Minibinder design against a Gammaproteobacteria peroxiredoxin

The binder covered a largely helical surface on a peroxiredoxin from a Gammaproteobacteria bacterium, where nonpolar side chains lay among charged and polar ones. All structures were models, and whether a mutation strengthened, weakened or maintained binding was decided by computation, not measurement.

Target sequence: MKTKIEWQEGVHFIANTESGNKIYMDGPIDSGGGNNGARPTEVLISGMGGCTAFDVISIAKYKGIKISNFEIDIEAIRTDSKPSLINKIHLSYRIKSDISNKQDLESIIKLSVKKQCSCCIILSKSVDITHSLEIY

Starting binder, 90 residues: SLIARLLDSKSHAQKTIRDVERLLREQGGDPQLEQWLRDLKYYVRELNRLIREARQGGDERELRRELSETSDNILLIIFGVVRAMNGNPQ

Predicted structure:
Amino acid sequence: MKTKIEWQEGVHFIANTESGNKIYMDGPIDSGGGNNGARPTEVLISGMGGCTAFDVISIAKYKGIKISNFEIDIEAIRTDSKPSLINKIHLSYRIKSDISNKQDLESIIKLSVKKQCSCCIILSKSVDITHSLEIY
Amino acid sequence: SLIARLLDSKSHAQKTIRDVERLLREQGGDPQLEQWLRDLKYYVRELNRLIREARQGGDERELRRELSETSDNILLIIFGVVRAMNGNPQ
């Protein structure tokens, strides 16, 4: 797996991924950026969220669980140290599905976050990762 | 109900057994698939035991604990089987 970071100007970068897709990164305007992309750490936690989302959707489909809407709200907390490190992440899953599926979806999420999602596993070596589920 | 949950877990394990058996026919003796098949068959036997105990008025708290453990073990195999069928696109 390869990706290429190409500097544009200031602190604006474009990642050209092997899949042929682009990721835009930049800094905030008040810190010398152009705000023409996500912050690098936003990309990091968004990638983690996408990884576990893939698990949940794929396993739910296999088990015949119907999902009509799916989102994850991700909150990350940083240390006061230098460099400031993410040390806690909470994943709030909100899934539109029949309430009878709650226990199954909770089990799928738990195993994705704790044992199956590679991004979650790698990050959990230094980050406290928690999750919650709301069925609506 | 507890019995309904036990039967549902057994149904998923049995479906996964059929998918693993199909994959084995296609690939000709993969050791990982063979191990998953043995484990799934063991978990079906465990679920059958738990269903009998639940119908006989067994300790519901203990039965729910054993169901949770067995269901999690089956689900871990399901993760592996789904990735094997899909070629692990992540």
């Amino acid at each position: 797996m390869k990706t290429k970071i190409e500097w544009q100007e200031g602190v604006h970068f474009i990642a050209n991924t092997e899949s042929g897709n682009k990721i835009y990164m930049d800094g905030p305007i008040d810190s010398g950026g152009g705000n023409n992309g996500a912050r690098p750490t936003e990309v990091l936690i968004s990638g983690m969220g996408g990884c576990t989302a893939f698990d949940v959707i794929s396993i739910a489909k296999y088990k015949g669980i119907k999902i009509s809407n799916f989102e994850i709200d991700i909150e990350a907390i940083r240390t006061d140290s230098k460099p400031s490190l993410i040390n806690k992440i909470h994943l709030s899953y909100r899934i539109k599905s029949d309430i009878s599926n709650k226990q199954d979806l909770e089990s799928i999420i738990k195993l994705s976050v704790k044992k199956q999602c590679s991004c979650c596993i790698i990050l959990s070596k230094s980050v406290d990762i928690t999750h919650s589920l709301e069925i609506y | 109900s507890l019995i309904a949950r036990l039967l549902d877990s057994k149904s998923h394990a049995q479906k996964t057994i059929r998918d693993v058996e199909r994959l084995l026919r296609e690939q000709g003796g993969d050791p990982q698939l063979e191990q998953w098949l043995r484990d799934l068959k063991y978990y079906v036997r465990e679920l059958n035991r738990l269903i009998r105990e639940a119908r006989q008025g067994g300790d519901e708290r203990e039965l729910r604990r054993e169901l949770s453990e067995t269901s999690d073990n089956i689900l871990l195999i399901i993760f592996g089987v789904v990735r094997a069928m899909n070629g692990n696109p992540q």

Binder helix 3 lay across target Ile59, Ile108 and Leu111, helix 1 ran past target Tyr62 and Lys63, and the terminal loop reached target Cys51 and Phe54. Each step mutated the best binder so far, called the incumbent, and was compared with it.

Step 1. With p.His12Phe applied, predicted binding stayed flat. In binder helix 1, phenylalanine rested against target Lys63 just as histidine had, so the more hydrophobic ring found no new partner. The starting design remained the incumbent.

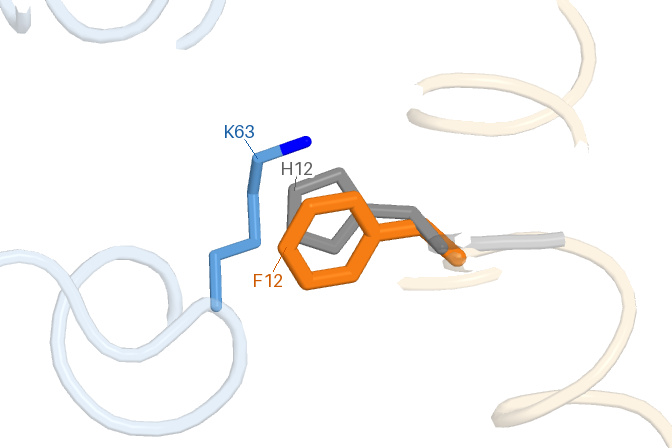
The p.His12Phe mutation beside target Lys63, with the old side chain gray, the new one orange and target residues blue. Only one of the repeated predictions is pictured each time, with dashes for its possible hydrogen bonds; the text follows the consensus of the predictions, so the two can differ.

Step 2. Checked in silico, p.Leu76Asp/p.Ile78Trp/p.Val82Met looked like a major downgrade. In helix 3, binder Leu76 had touched target Leu111, Lys115 and Gln116, while binder Ile78 and Val82 had met target Ile59 and Tyr62. The mutant could not be placed reliably. Burying a charge or crowding the helix might have been responsible, and the set was dropped.

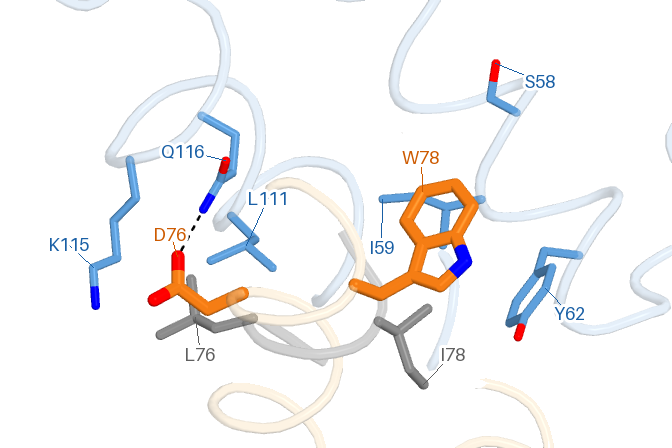
The p.Leu76Asp and p.Ile78Trp mutations with target Ile59, Tyr62, Leu111, Lys115 and Gln116.

Step 3. Under p.Thr16Ile/p.Leu75Phe/p.Ile78Ala, predicted affinity moved upward. Binder Ile16 replaced a hydrogen bond to target Tyr62 with nonpolar packing. Binder Phe75 kept leucine's contacts with target Ser107, Ile108 and Leu111 and also reached Ile59, Lys63 and Asp104. Binder Ala78 retained target Tyr62 but released Ile59, perhaps making room for the new ring.

Elsewhere, binder Asp8 gained a salt bridge to target Lys63 and binder Asp72 a hydrogen bond to target Ser107, while binder Arg83 lost its packing against target Gln116. This step could not apportion the credit, and all three mutations entered the incumbent.

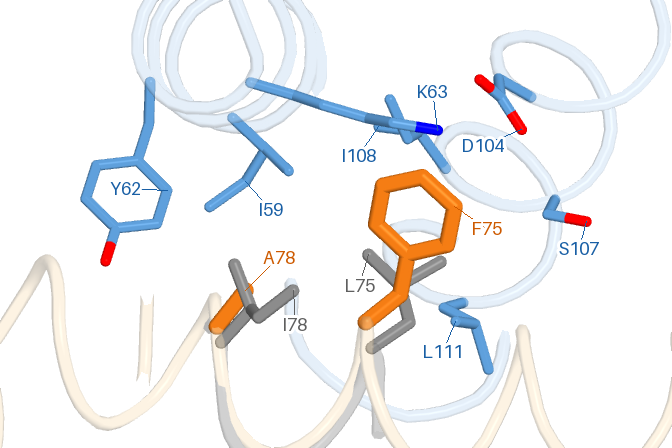
The p.Leu75Phe and p.Ile78Ala mutations with target Ile59, Tyr62, Lys63, Ile108 and Leu111.

Step 4. What p.His12Arg/p.Leu76Ala/p.Arg83Ser did in the model was reduce binding sharply. No dependable complex emerged. Arginine at binder position 12 may have repelled target Lys63, and the shorter residues at 76 and 83 probably gave up packing on target Leu111 and Lys115 and hydrogen bonds to target Gln116. None was kept.

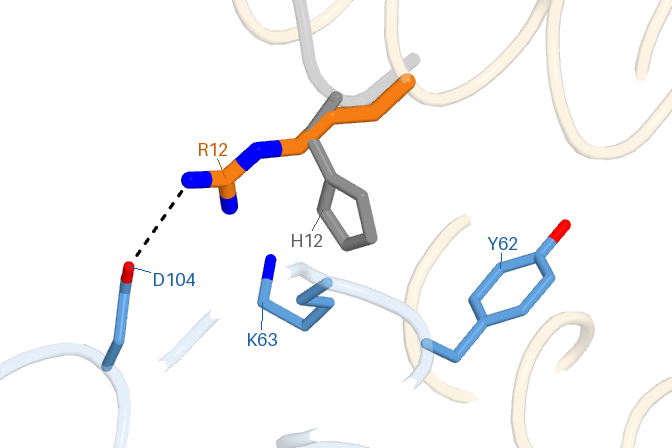
The p.His12Arg mutation near target Tyr62, Lys63 and Asp104.

Step 5. Once p.Phe75His/p.Val82Trp/p.Arg83Gln was made, the binder was predicted to grip more loosely than the incumbent. Binder His75 hydrogen-bonded to target Lys63 and Ser107 but lost Ile59 and Leu111. Binder Trp82 added target Phe54 and Ser58 to valine's contacts, while Gln83 held no lasting contact in place of arginine's bonds to target Gln116. The new contacts apparently did not repay the losses, and the set was discarded.

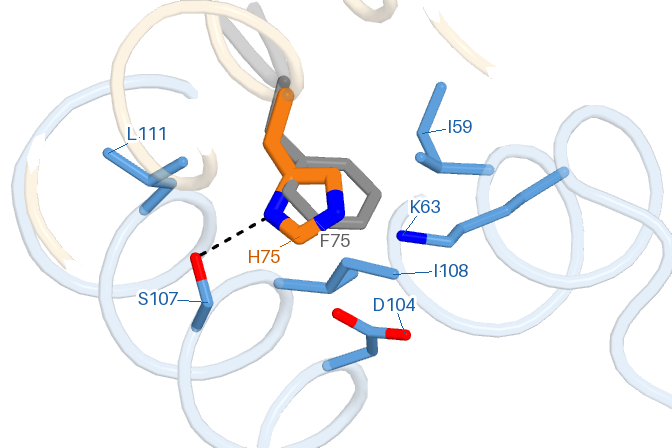
The p.Phe75His mutation among target Ile59, Lys63, Ser107, Ile108 and Leu111.

Step 6. When p.Ser68Lys was applied, computed binding held about level. The serine, in binder helix 3, had no persistent partner, and lysine brought a positive charge close to target Lys110. Any repulsion seemed small, perhaps because a flexible side chain at the rim can turn toward water. Serine stayed.

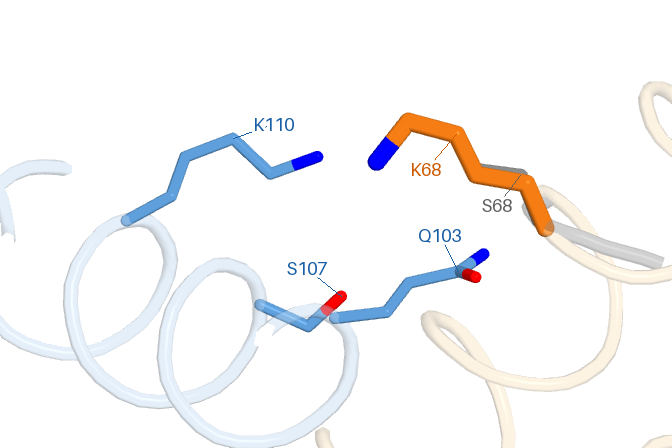
The p.Ser68Lys mutation near target Gln103, Ser107 and Lys110.

Step 7. In silico, p.Lys15Arg/p.Asp72Ser/p.Leu76Val looked like a downgrade. Binder Arg15 exchanged packing on target Tyr62 for a hydrogen bond to the backbone of target Lys63. Binder Ser72 only grazed target Leu111, forfeiting aspartate's salt bridge to Lys110 and hydrogen bond to Ser107. Binder Val76 kept target Leu111 but fell short of Lys115. Any of these losses could have mattered, and the incumbent stood.

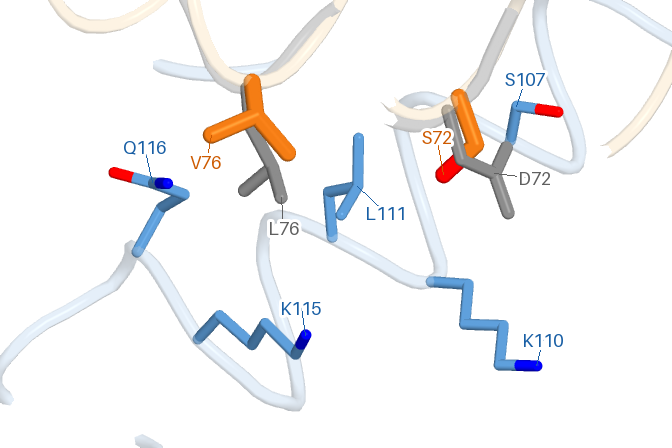
The p.Leu76Val and p.Asp72Ser mutations facing target Ser107, Lys110, Leu111 and Lys115.

Step 8. Under p.Gln90Asn, modelled affinity was essentially unmoved. The binder's last residue had hydrogen-bonded to target Ser118 in the incumbent, and the shorter amide leaned on target Cys51 instead. That bond seemed dispensable, though the mutation offered no reason to adopt it.

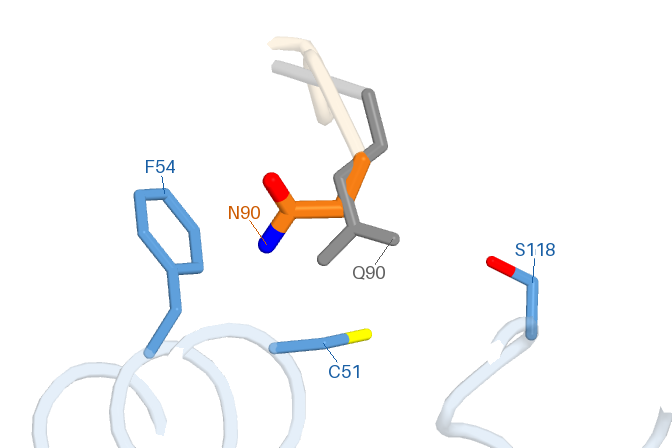
The p.Gln90Asn mutation beside target Cys51, Phe54 and Ser118.

Step 9. What p.Gln90Ile did was leave predicted binding much as it was. Isoleucine traded the same hydrogen bond for nonpolar contact with target Cys51 and Phe54. Similar outcomes for polar and hydrophobic residues suggested a mobile terminus that contributed little. Glutamine was retained.

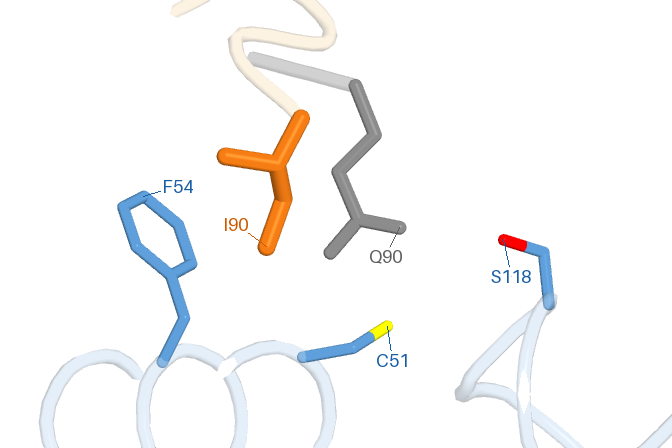
The p.Gln90Ile mutation beside target Cys51, Phe54 and Ser118.

Step 10. Once p.His12Ile/p.Asp19Asn/p.Leu76Val was made, the expected grip was far looser than the incumbent's. Binder His12 had touched target Lys63, and binder Asp19, also in helix 1, had packed against and hydrogen-bonded to target Tyr62. The mutant's position was too uncertain to read contacts from. Val76 had appeared in step 7 with a smaller setback, hinting that the helix 1 mutations added to the damage. The set was rejected.

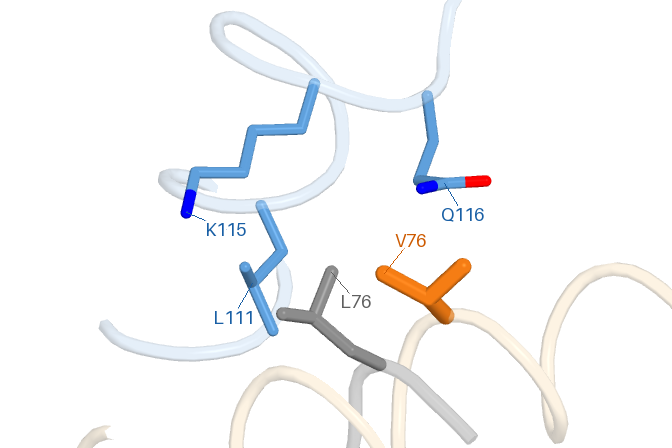
The p.Leu76Val mutation opposite target Leu111, Lys115 and Gln116.

Step 11. With p.Asp8Asn/p.Lys15Tyr/p.Val82Ile applied, predicted binding went down. Binder Asn8 removed a like-charge pairing with target Asp104 but reduced the salt bridge with target Lys63 to a hydrogen bond. Binder Tyr15 still lay against target Tyr62, and binder Ile82 added target Ser58 to Ile59 and Tyr62. The lost bridge was a plausible but unproven cause, and the incumbent was unchanged.

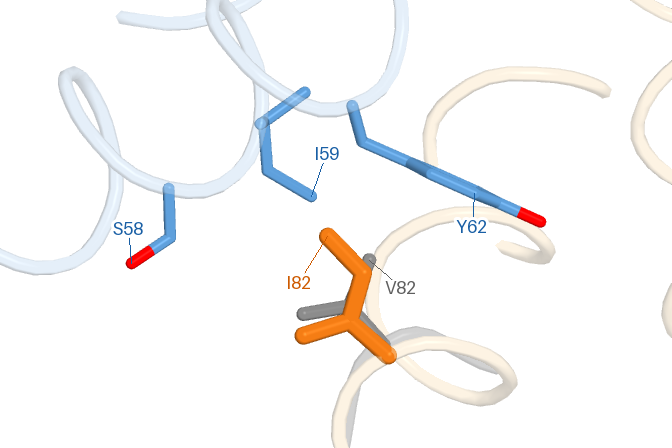
The p.Val82Ile mutation against target Ser58, Ile59 and Tyr62.

Step 12. Checked computationally, p.Ala78Ile looked like a severe downgrade. Restoring the binder's original isoleucine regained target Ile59, but binder Asp8 lost its salt bridge to target Lys63 and binder Lys15 lost target Tyr62. Alongside binder Ile16 and Phe75, the branched side chain probably took up too much room and displaced helix 1. Alanine stayed, its value in this background now shown by a single mutation.

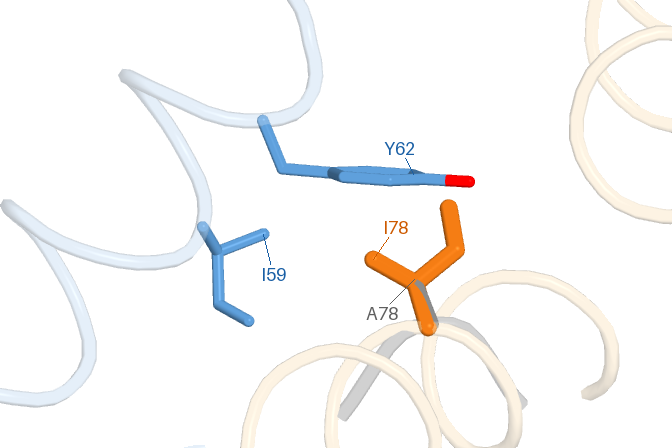
The p.Ala78Ile mutation against target Ile59 and Tyr62.

Step 13. Under p.Leu76Phe/p.Val82Pro/p.Gln90Arg, computed affinity moved steeply downward. The model gave no trustworthy arrangement of the two chains. Proline, which lacks a backbone amide hydrogen, may have distorted binder helix 3 where it met target Ile59 and Tyr62. A bulkier ring by target Leu111 or a new terminal charge could also have contributed. All three were abandoned.

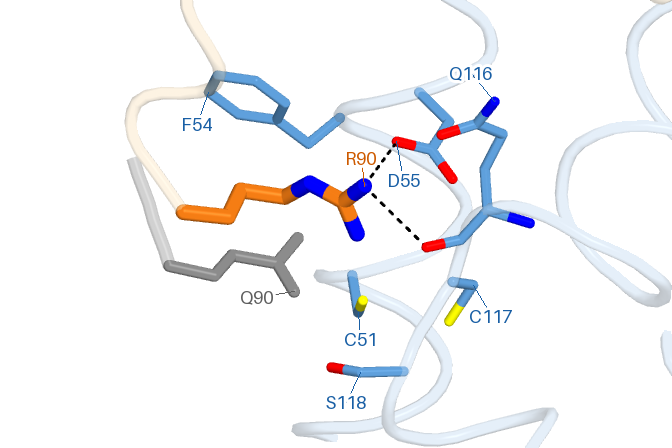
The p.Gln90Arg mutation near target Cys51, Phe54, Asp55 and Ser118.

Step 14. What p.His12Phe did on this incumbent was boost predicted binding. Where histidine had touched only target Lys63, phenylalanine lay against both Lys63 and Tyr62. The same mutation had been neutral in step 1, so the step 3 mutations had presumably brought the tyrosine within its reach. Binder Phe12 was carried forward.

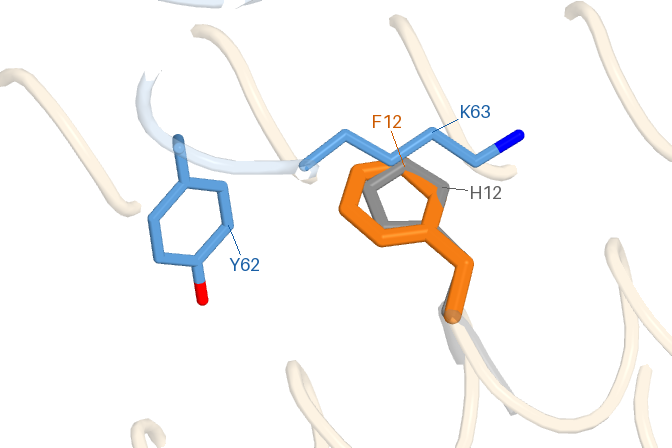
The p.His12Phe mutation with target Tyr62 and Lys63.

Step 15. Once p.Ala78Lys was made, the modelled grip was much looser than the incumbent's. Binder Lys78 reached target Ile59 as well as Tyr62, and binder Lys15 and Ile16 formed backbone-mediated hydrogen bonds with that tyrosine. However, packing was lost between binder Val82 and target Tyr62, binder Leu76 and target Gln116, and binder Arg5 and target Gln103. As with isoleucine, excess bulk was the likely problem, here perhaps compounded by a buried charge. Alanine was kept.

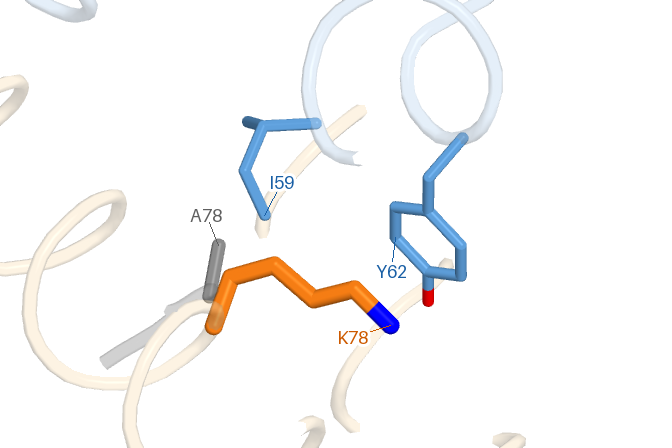
The p.Ala78Lys mutation against target Ile59 and Tyr62.

Step 16. When p.Arg5Tyr was applied, predicted binding stayed about the same. Near the start of binder helix 1, arginine had packed against and hydrogen-bonded to target Gln103, whereas tyrosine merely brushed target Ser100 and Gln103. This peripheral contact seemed to matter little, and arginine remained.

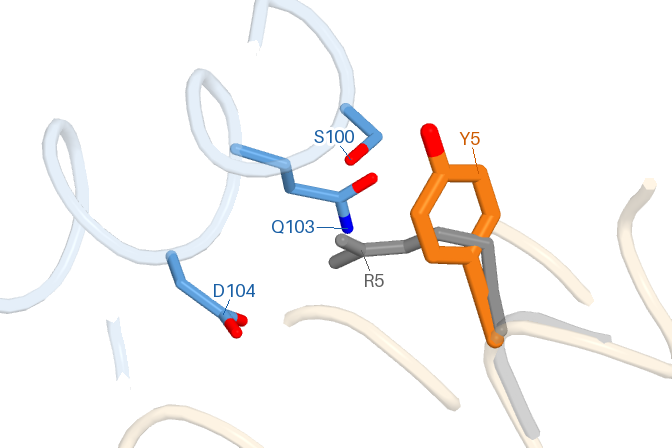
The p.Arg5Tyr mutation near target Ser100, Gln103 and Asp104.

The best design overall was the step 14 incumbent, carrying p.His12Phe/p.Thr16Ile/p.Leu75Phe/p.Ile78Ala. Its predicted binding was far better than the starting binder's, and its interface was modelled with confidence.

Final binder: SLIARLLDSKSFAQKIIRDVERLLREQGGDPQLEQWLRDLKYYVRELNRLIREARQGGDERELRRELSETSDNIFLIAFGVVRAMNGNPQ

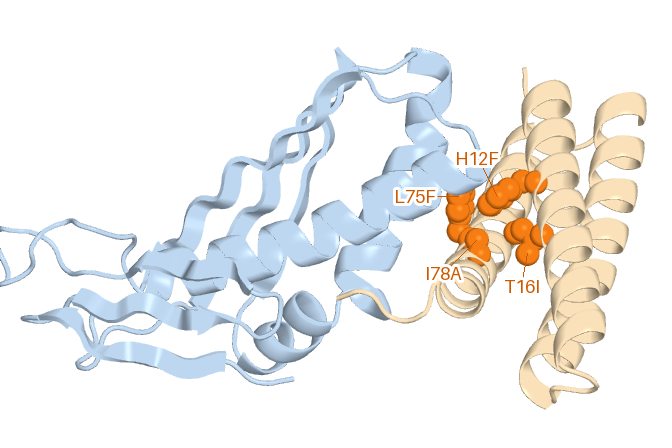
The whole final complex, with the target pale blue, the binder pale orange and side chains that differ from the start as orange spheres.

The predictions favored a close, mostly nonpolar fit around target Tyr62 and Ile59. Binder Phe12, Lys15, Ile16, Asp19, Ala78, Val82 and Met85 surrounded the tyrosine, while Phe75, Leu76 and the untested Phe79 covered the patch formed by target Ile59, Ile108 and Leu111. The clearest preferences, from single mutations, were a tiny side chain at binder position 78 and a hydrophobic ring at 12, both once Ile16 and Phe75 were present.

Around that core, the favored design paired binder Asp8 with target Lys63, binder Asp72 with target Ser107 and Lys110, and binder Arg83 with target Gln116. Replacing these residues, or binder Leu76 or Val82, always accompanied weaker predicted binding, though only in combined mutations. Binder positions 5, 68 and 90 tolerated their single substitutions without gain. The predictions argued most directly against bulk at position 78, even when it added contacts, and more tentatively against a polar residue at 75, a shorter or charged one at 76, and proline within helix 3.